Scientist: The target is a GNAT family acetyltransferase from Sphingomonadaceae, possibly a single domain of it.

Its sequence is: MITVEVFEAEHLARMEVQAVQAELAGDRWAMAQMLAATGRCFTIRAKADGHILFCGGALQMHAHHATLWSALSPQAADYGKPITRRVLAYIGKLEHRRVDAVVRLYHDAAHRWMAALGFRPESTLGDYFENGEDAMIYRLVR

The starting minibinder, 78 residues long, is: MSSEEEADRLLQELIEIVRRLIKKGYSLNEILKIVLEILKKYAEDNDDDDIGPYVRDVAARILVFILNYFNFTFFFTQ

Co-folded model of the target and the binder:
């Protein structure tokens, strides 16, 4: 159903991303290269046609803290269960005492997904995004 | 000096460089390109050392520092 491989900058630079991730709409080559350089990220493709569904992983701040990132294509909605299972397995291997992620406060699907991944809301972040939107920071419960 | 101590020095140097570039008005994308070049050169110069994992940690830390300054954060969505 899906395949998993090591993240490469080309994957993010060329993938179609969901509209809610508007910050990724422009030239993202330098960011994609920096993310690839961190060395802890992965890509998920649909097995049938090789379409990129997900890029993401952990950014290690220090030995005890990682923050997660992801980019999803619109087609990822059709692969929710296998993507979630794979991300859960990845999260389960992380050793950090603190694992967090930030989502848009008014993106209902993201909040449901964070709960499915075992995260709890920690705090709202007012005026967090460039366009003035609020965010919620989530922390993994272990 | 251990590889971890060398990586910490690199991170502090990069933070100082980024602060200067911000003051000079460089954009997010320009700063990312400059930092990427420095990290590539450092990795090439130290290929035979065990510093590789720490350079990757430096990349993650400086990336988050840059993105936080510009209030541009990756979000985990579905």
């Amino acid at each position: 159903m899906i395949t998993v491989e090591v993240f490469e900058a080309e994957h993010l630079a060329r993938m179609e991303v969901q509209a809610v991730q508007a910050e990724l709409a422009g030239d993202r080559w330098a960011m994609a290269q920096m993310l690839a350089a961190t060395g802890r990220c992965f890509t998920i493709r649909a097995k049938a046609d090789g379409h990129i569904l997900f890029c993401g992983g952990a950014l290690q701040m220090h030995a005890h803290h990682a923050t997660l990132w992801s980019a999803l294509s619109p087609q990822a909605a059709d692969y929710g269960k296998p993507i979630t299972r794979r991300v859960l397995a990845y999260i389960g291997k992380l050793e950090h005492r603190r694992v967090d992620a930030v989502v848009r406060l008014y993106h209902d699907a993201a909040h449901r997904w964070m709960a499915a991944l075992g995260f709890r809301p920690e705090s709202t972040l007012g005026d967090y995004f460039e366009n003035g939107e609020d965010a919620m920071i989530y922390r993994l419960v272990r | 000096m251990s590889s971890e101590e060398e990586a910490d020095r690199l991170l502090q140097e990069l933070i100082e460089i980024v602060r200067r570039l911000i003051k000079k008005g460089y954009s997010l994308n320009e700063i990312l390109k400059i930092v990427l070049e420095i990290l590539k050169k450092y990795a090439e110069d130290n290929d035979d050392d065990d510093i590789g994992p720490y350079v990757r940690d430096v990349a993650a830390r400086i990336l988050v520092f840059i993105l936080n300054y510009f209030n541009f954060t990756f979000f985990f969505t579905q």

What is the site like?

Colleague: It spans a helical surface around target M31 and M34, strands carrying W69 and V102, and nearby loops and helices. Every structure and outcome here is computed, with nothing measured. Each design adds replacements to the best binder so far, the reference.

Scientist: Judge the L32M, F72I, F75G design: does binding drop?

Colleague: Yes, predicted binding drops. Binder M32 and I72 still meet target M31, while G75 trades packing against target Q21 and F129 for a backbone hydrogen bond to S70. The pose shifts, separating binder L39 from target M34, but no single replacement can be blamed.

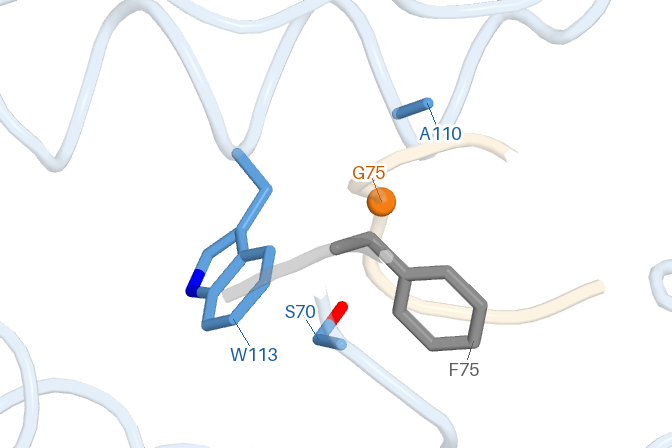
F75G near target S70 and W113, old binder overlaid on the new pose, with the old side chain gray, the replacement orange and target residues blue. Only one of the repeated predictions is pictured each time, with dashes for its possible hydrogen bonds; the text follows the consensus of the predictions, so the two can differ.

Scientist: Quick check on L36F, L63A, T73L: gain, loss, or wash?

Colleague: A large predicted loss, with no reliable placement. In the reference, binder L36 and L63 both touch target M34, and T73 hydrogen-bonds to target Y128. Reshaping that packing while removing threonine's hydroxyl may be too disruptive.

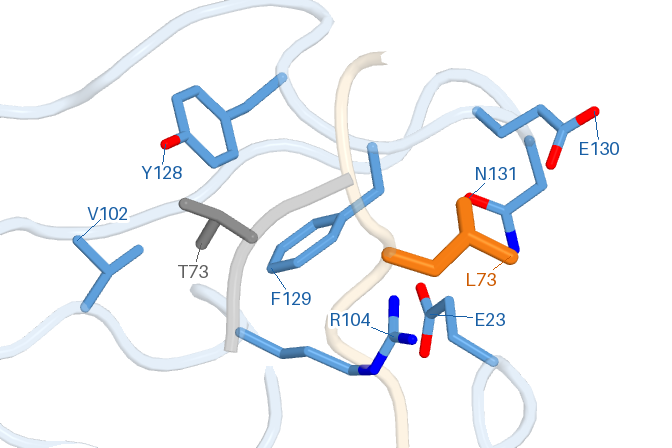
T73L overlaid on the earlier pose, near target Y128 and F129.

Scientist: Does R56L, I62V, N68L outperform the reference?

Colleague: No, it is predicted to underperform badly, and its pose is uncertain. Binder R56 rests against target T38 in the reference, while the other two only graze the target. These contacts don't explain so large a drop.

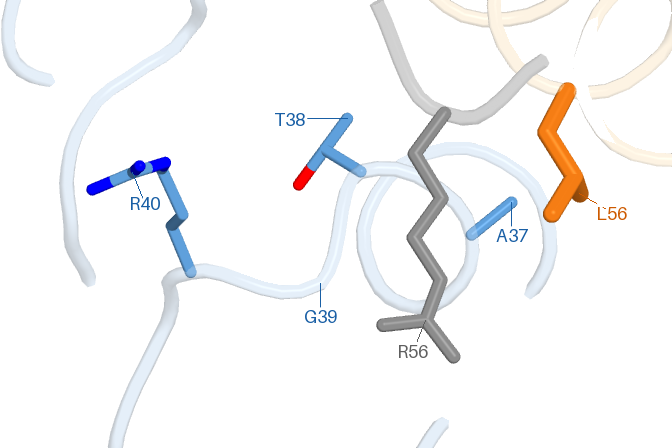
R56L beside target T38 and R40.

Scientist: Might L39S, R56Y, F76L make a weaker binder?

Colleague: Yes, much weaker in the prediction, without a dependable pose. Binder F76 normally nestles among target W69, W113, M114 and L117, and L39 meets target M34. Smaller side chains plausibly leave both hydrophobic patches underfilled.

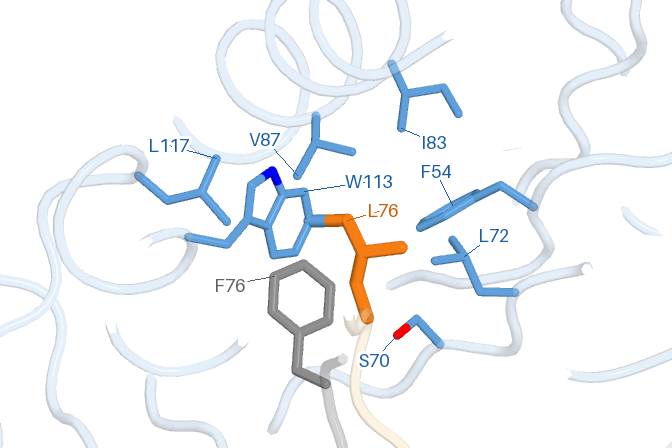
F76L near target W113 and L117.

Scientist: Is A60Y, R61W, F75R an upgrade?

Colleague: No, a steep predicted downgrade, with no trustworthy pose. Binder A60 ordinarily fits against target T38 and L59, and R61 hydrogen-bonds to target M61's backbone. Two bulky rings may crowd that region.

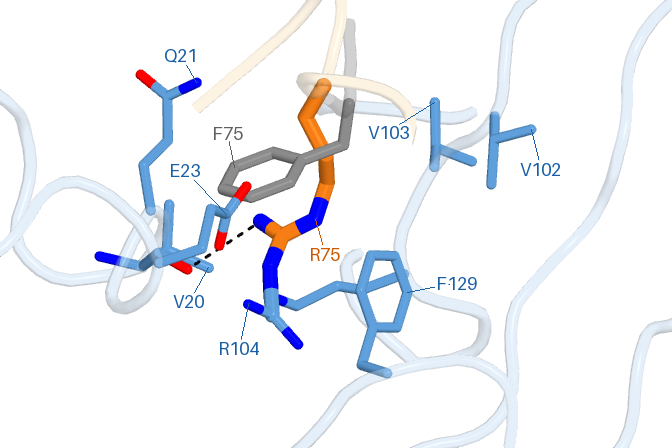
F75R near target Q21 and F129.

Scientist: Judge L36D, L63A, F76E: does binding drop?

Colleague: Yes, predicted binding drops sharply, and no convincing complex emerges. All three original side chains cover hydrophobic target residues, including M34, L35 and W113. Burying carboxylates there would probably be costly, and alanine covers less than leucine.

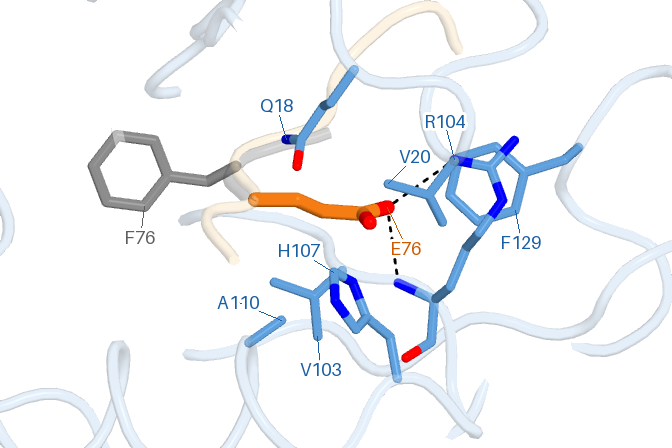
F76E near target V103, R104 and H107.

Scientist: R56I, F74Y, F75Y: gain, loss, or wash?

Colleague: A heavy predicted loss, leaving the pose unresolved. In the reference, binder F74 lies against target L35 and W69, and F75 against target Q21 and F129. The added hydroxyls might lack partners, though R56I could also be responsible.

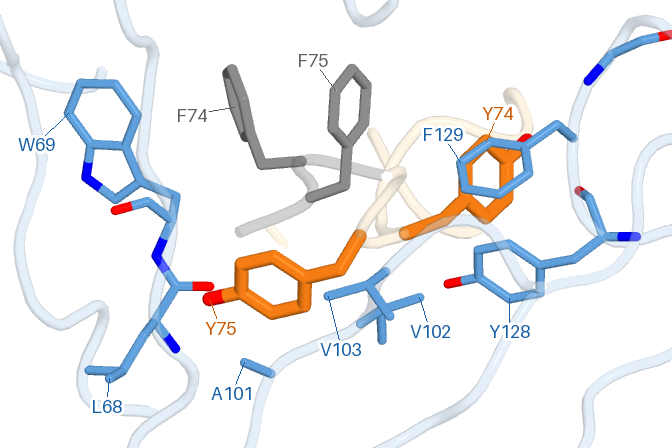
F74Y and F75Y overlaid on the earlier pose, near target W69 and F129.

Scientist: Does L32K, R56Y, L67Y outperform the reference?

Colleague: No, it is predicted to fall far short and cannot be placed reliably. Binder L32 originally contacts target M31, which L67 brushes. A charged lysine may suit that greasy surface poorly.

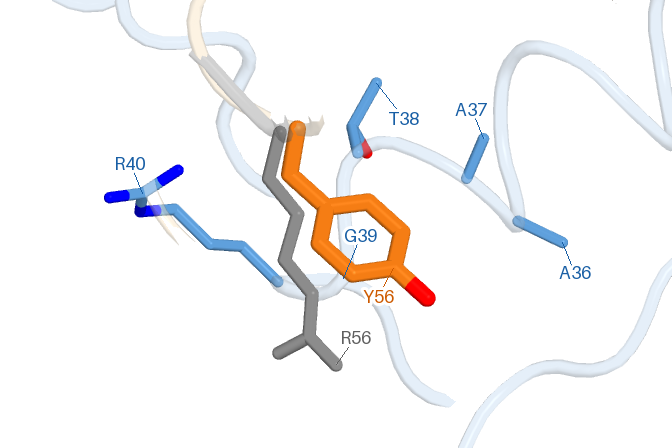
R56Y overlaid on the earlier pose, beside target T38 and R40.

Scientist: Would I15T, F74L, Q78N weaken binding?

Colleague: It is predicted to be stronger, in fact, and all three carry forward into the new reference. Binder L74 keeps hydrophobic contact with target W69. Binder N78 only skims target L72 and W113, losing glutamine's hydrogen bond to W113, and position 15 has no steady target contact either way. The contacts don't explain the gain.

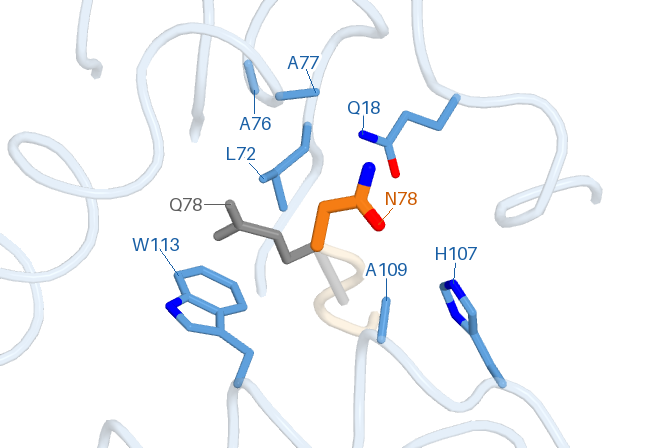
Q78N near target L72 and W113.

Scientist: Is R56K, R61D, F75G an upgrade on that reference?

Colleague: No, a major predicted downgrade. Binder G75 gains backbone hydrogen bonds to target E23 and S70, but K56 scarcely reaches target T38, and D61 loses arginine's packing and hydrogen bond with target M61. Those helix losses may outweigh the loop's new bonds.

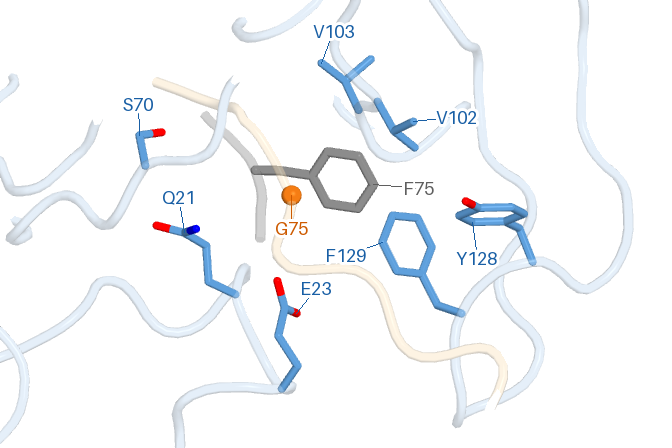
F75G near target E23, S70 and F129.

Scientist: Judge A60N, N71G, F75G: does binding drop?

Colleague: Yes, predicted binding drops. Binder N60 adds a hydrogen bond to target Q60's backbone, but binder D57 loses its salt bridge to target R40. Binder G75 gives up packing against target F129 without a firm substitute, and two glycines may leave the loop too flexible.

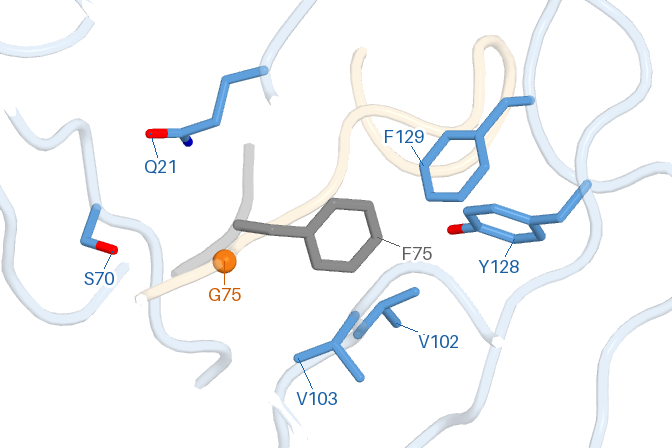
F75G near target Q21, S70 and V102.

Scientist: Quick check on V35W, L36Q, K40H: gain, loss, or wash?

Colleague: A large predicted loss, with no settled pose. Binder V35 and L36 both sit against target M34 in the reference. Tryptophan may be too bulky there, and glutamine too polar.

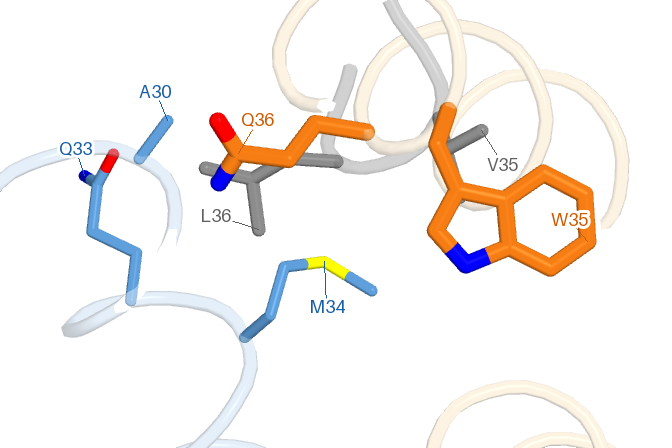
V35W and L36Q beside target Q33 and M34.

Scientist: Does L36I, R56E, L74A outperform the reference?

Colleague: No, its predicted binding is far worse. Binder I36 retains target Q33 and M34, and E56 retains target T38. However, A74 hardly reaches target W69, and binder F75 loses target F129. A looser loop is one plausible cause, and the charge reversal at position 56 another.

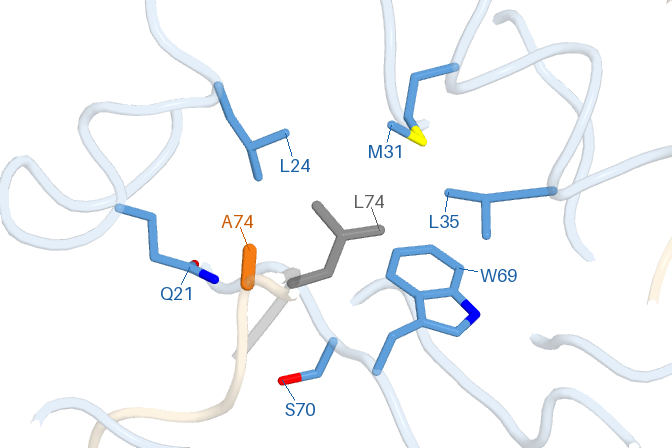
L74A near target L35 and W69.

Scientist: Might K33Y, A60N, F75G make a weaker binder?

Colleague: No, a stronger one by prediction, and it becomes the reference. Where lysine only grazed the target, binder Y33 lays its ring against target W29 and A30. Binder N60 hydrogen-bonds to target R40 and Q60's backbone, although D57's salt bridge goes. Binder G75 exchanges packing against target F129 for backbone hydrogen bonds to E23 and S70. A60N and F75G lost ground alongside N71G, so adding Y33, keeping N71, or both probably matter.

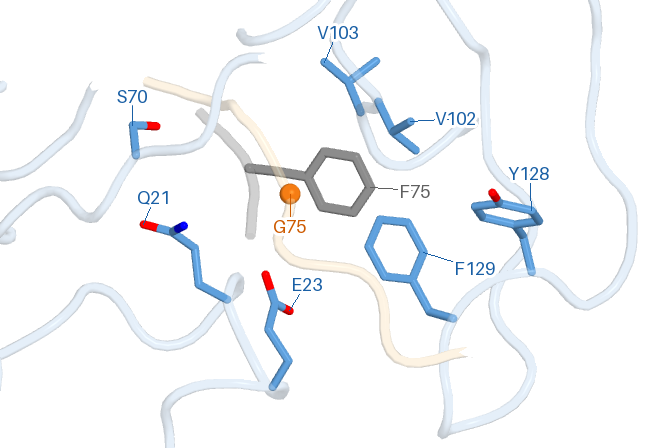
F75G near target E23, S70 and F129.

Scientist: Is N29Y, R56M, L74N an upgrade?

Colleague: No, a severe predicted downgrade, with placement uncertain. In the reference, binder N29 hydrogen-bonds to target D27, and L74 sits among target M31, L35 and W69. Tyrosine may disrupt that bond, while asparagine probably suits the hydrophobic patch poorly.

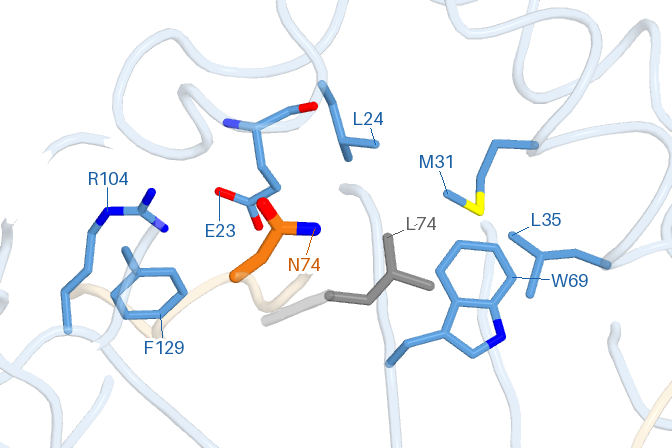
L74N overlaid on the earlier pose, near target M31, L35 and W69.

Scientist: Judge L32M, L36T, F72L: does binding drop?

Colleague: Yes, predicted binding drops steeply, with no credible pose. Binder L32 and L36 normally cover target A30 and M34, and F72 meets target M31. Two replacements remain hydrophobic, so shape may matter alongside threonine's polarity.

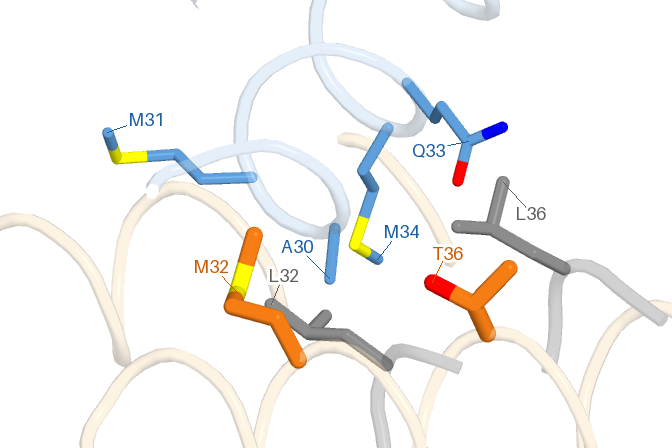
L32M and L36T beside target A30, M31 and M34.

Scientist: Which design is best overall?

Colleague: The one carrying I15T, K33Y, A60N, F74L, F75G and Q78N. It is predicted to bind far better than the start, with a confidently modelled interface.

Its sequence is: MSSEEEADRLLQELTEIVRRLIKKGYSLNEILYIVLEILKKYAEDNDDDDIGPYVRDVANRILVFILNYFNFTLGFTN

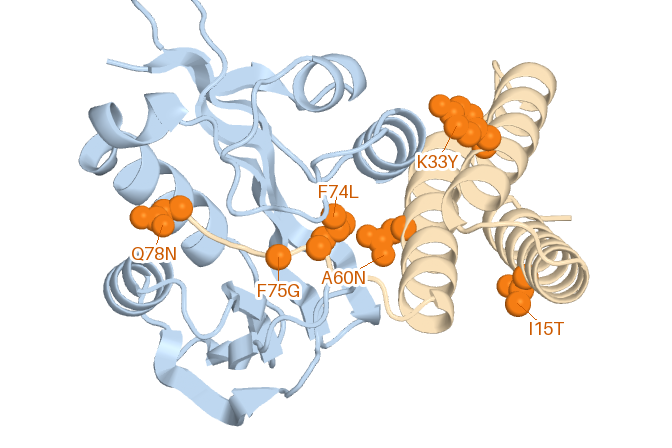
The whole final complex, target pale blue and binder pale orange, with side chains that differ from the start as orange spheres.

Scientist: So what does this target want from a binder?

Colleague: The replacements come in groups, so individual preferences are inferences. On the binder's helices, the predictions favor aliphatic side chains at 32, 35, 36, 39, 63 and 67, covering the target helix around M31 and M34. Around that patch, they favor tyrosine at 33, hydrogen-bonding asparagines at 29 and 60, and keeping arginine at 56 and 61.

In the binder's loop, they favor leucine at 74 against target W69, and phenylalanine at 76 among target W113, M114 and L117, with its backbone bonded to target V102. Glycine at 75 can bond to target S70's backbone, but appears in losing designs too. They argue against shrinking the hydrophobic anchors, putting charged or polar groups in their place, or crowding the helix contacts with large rings.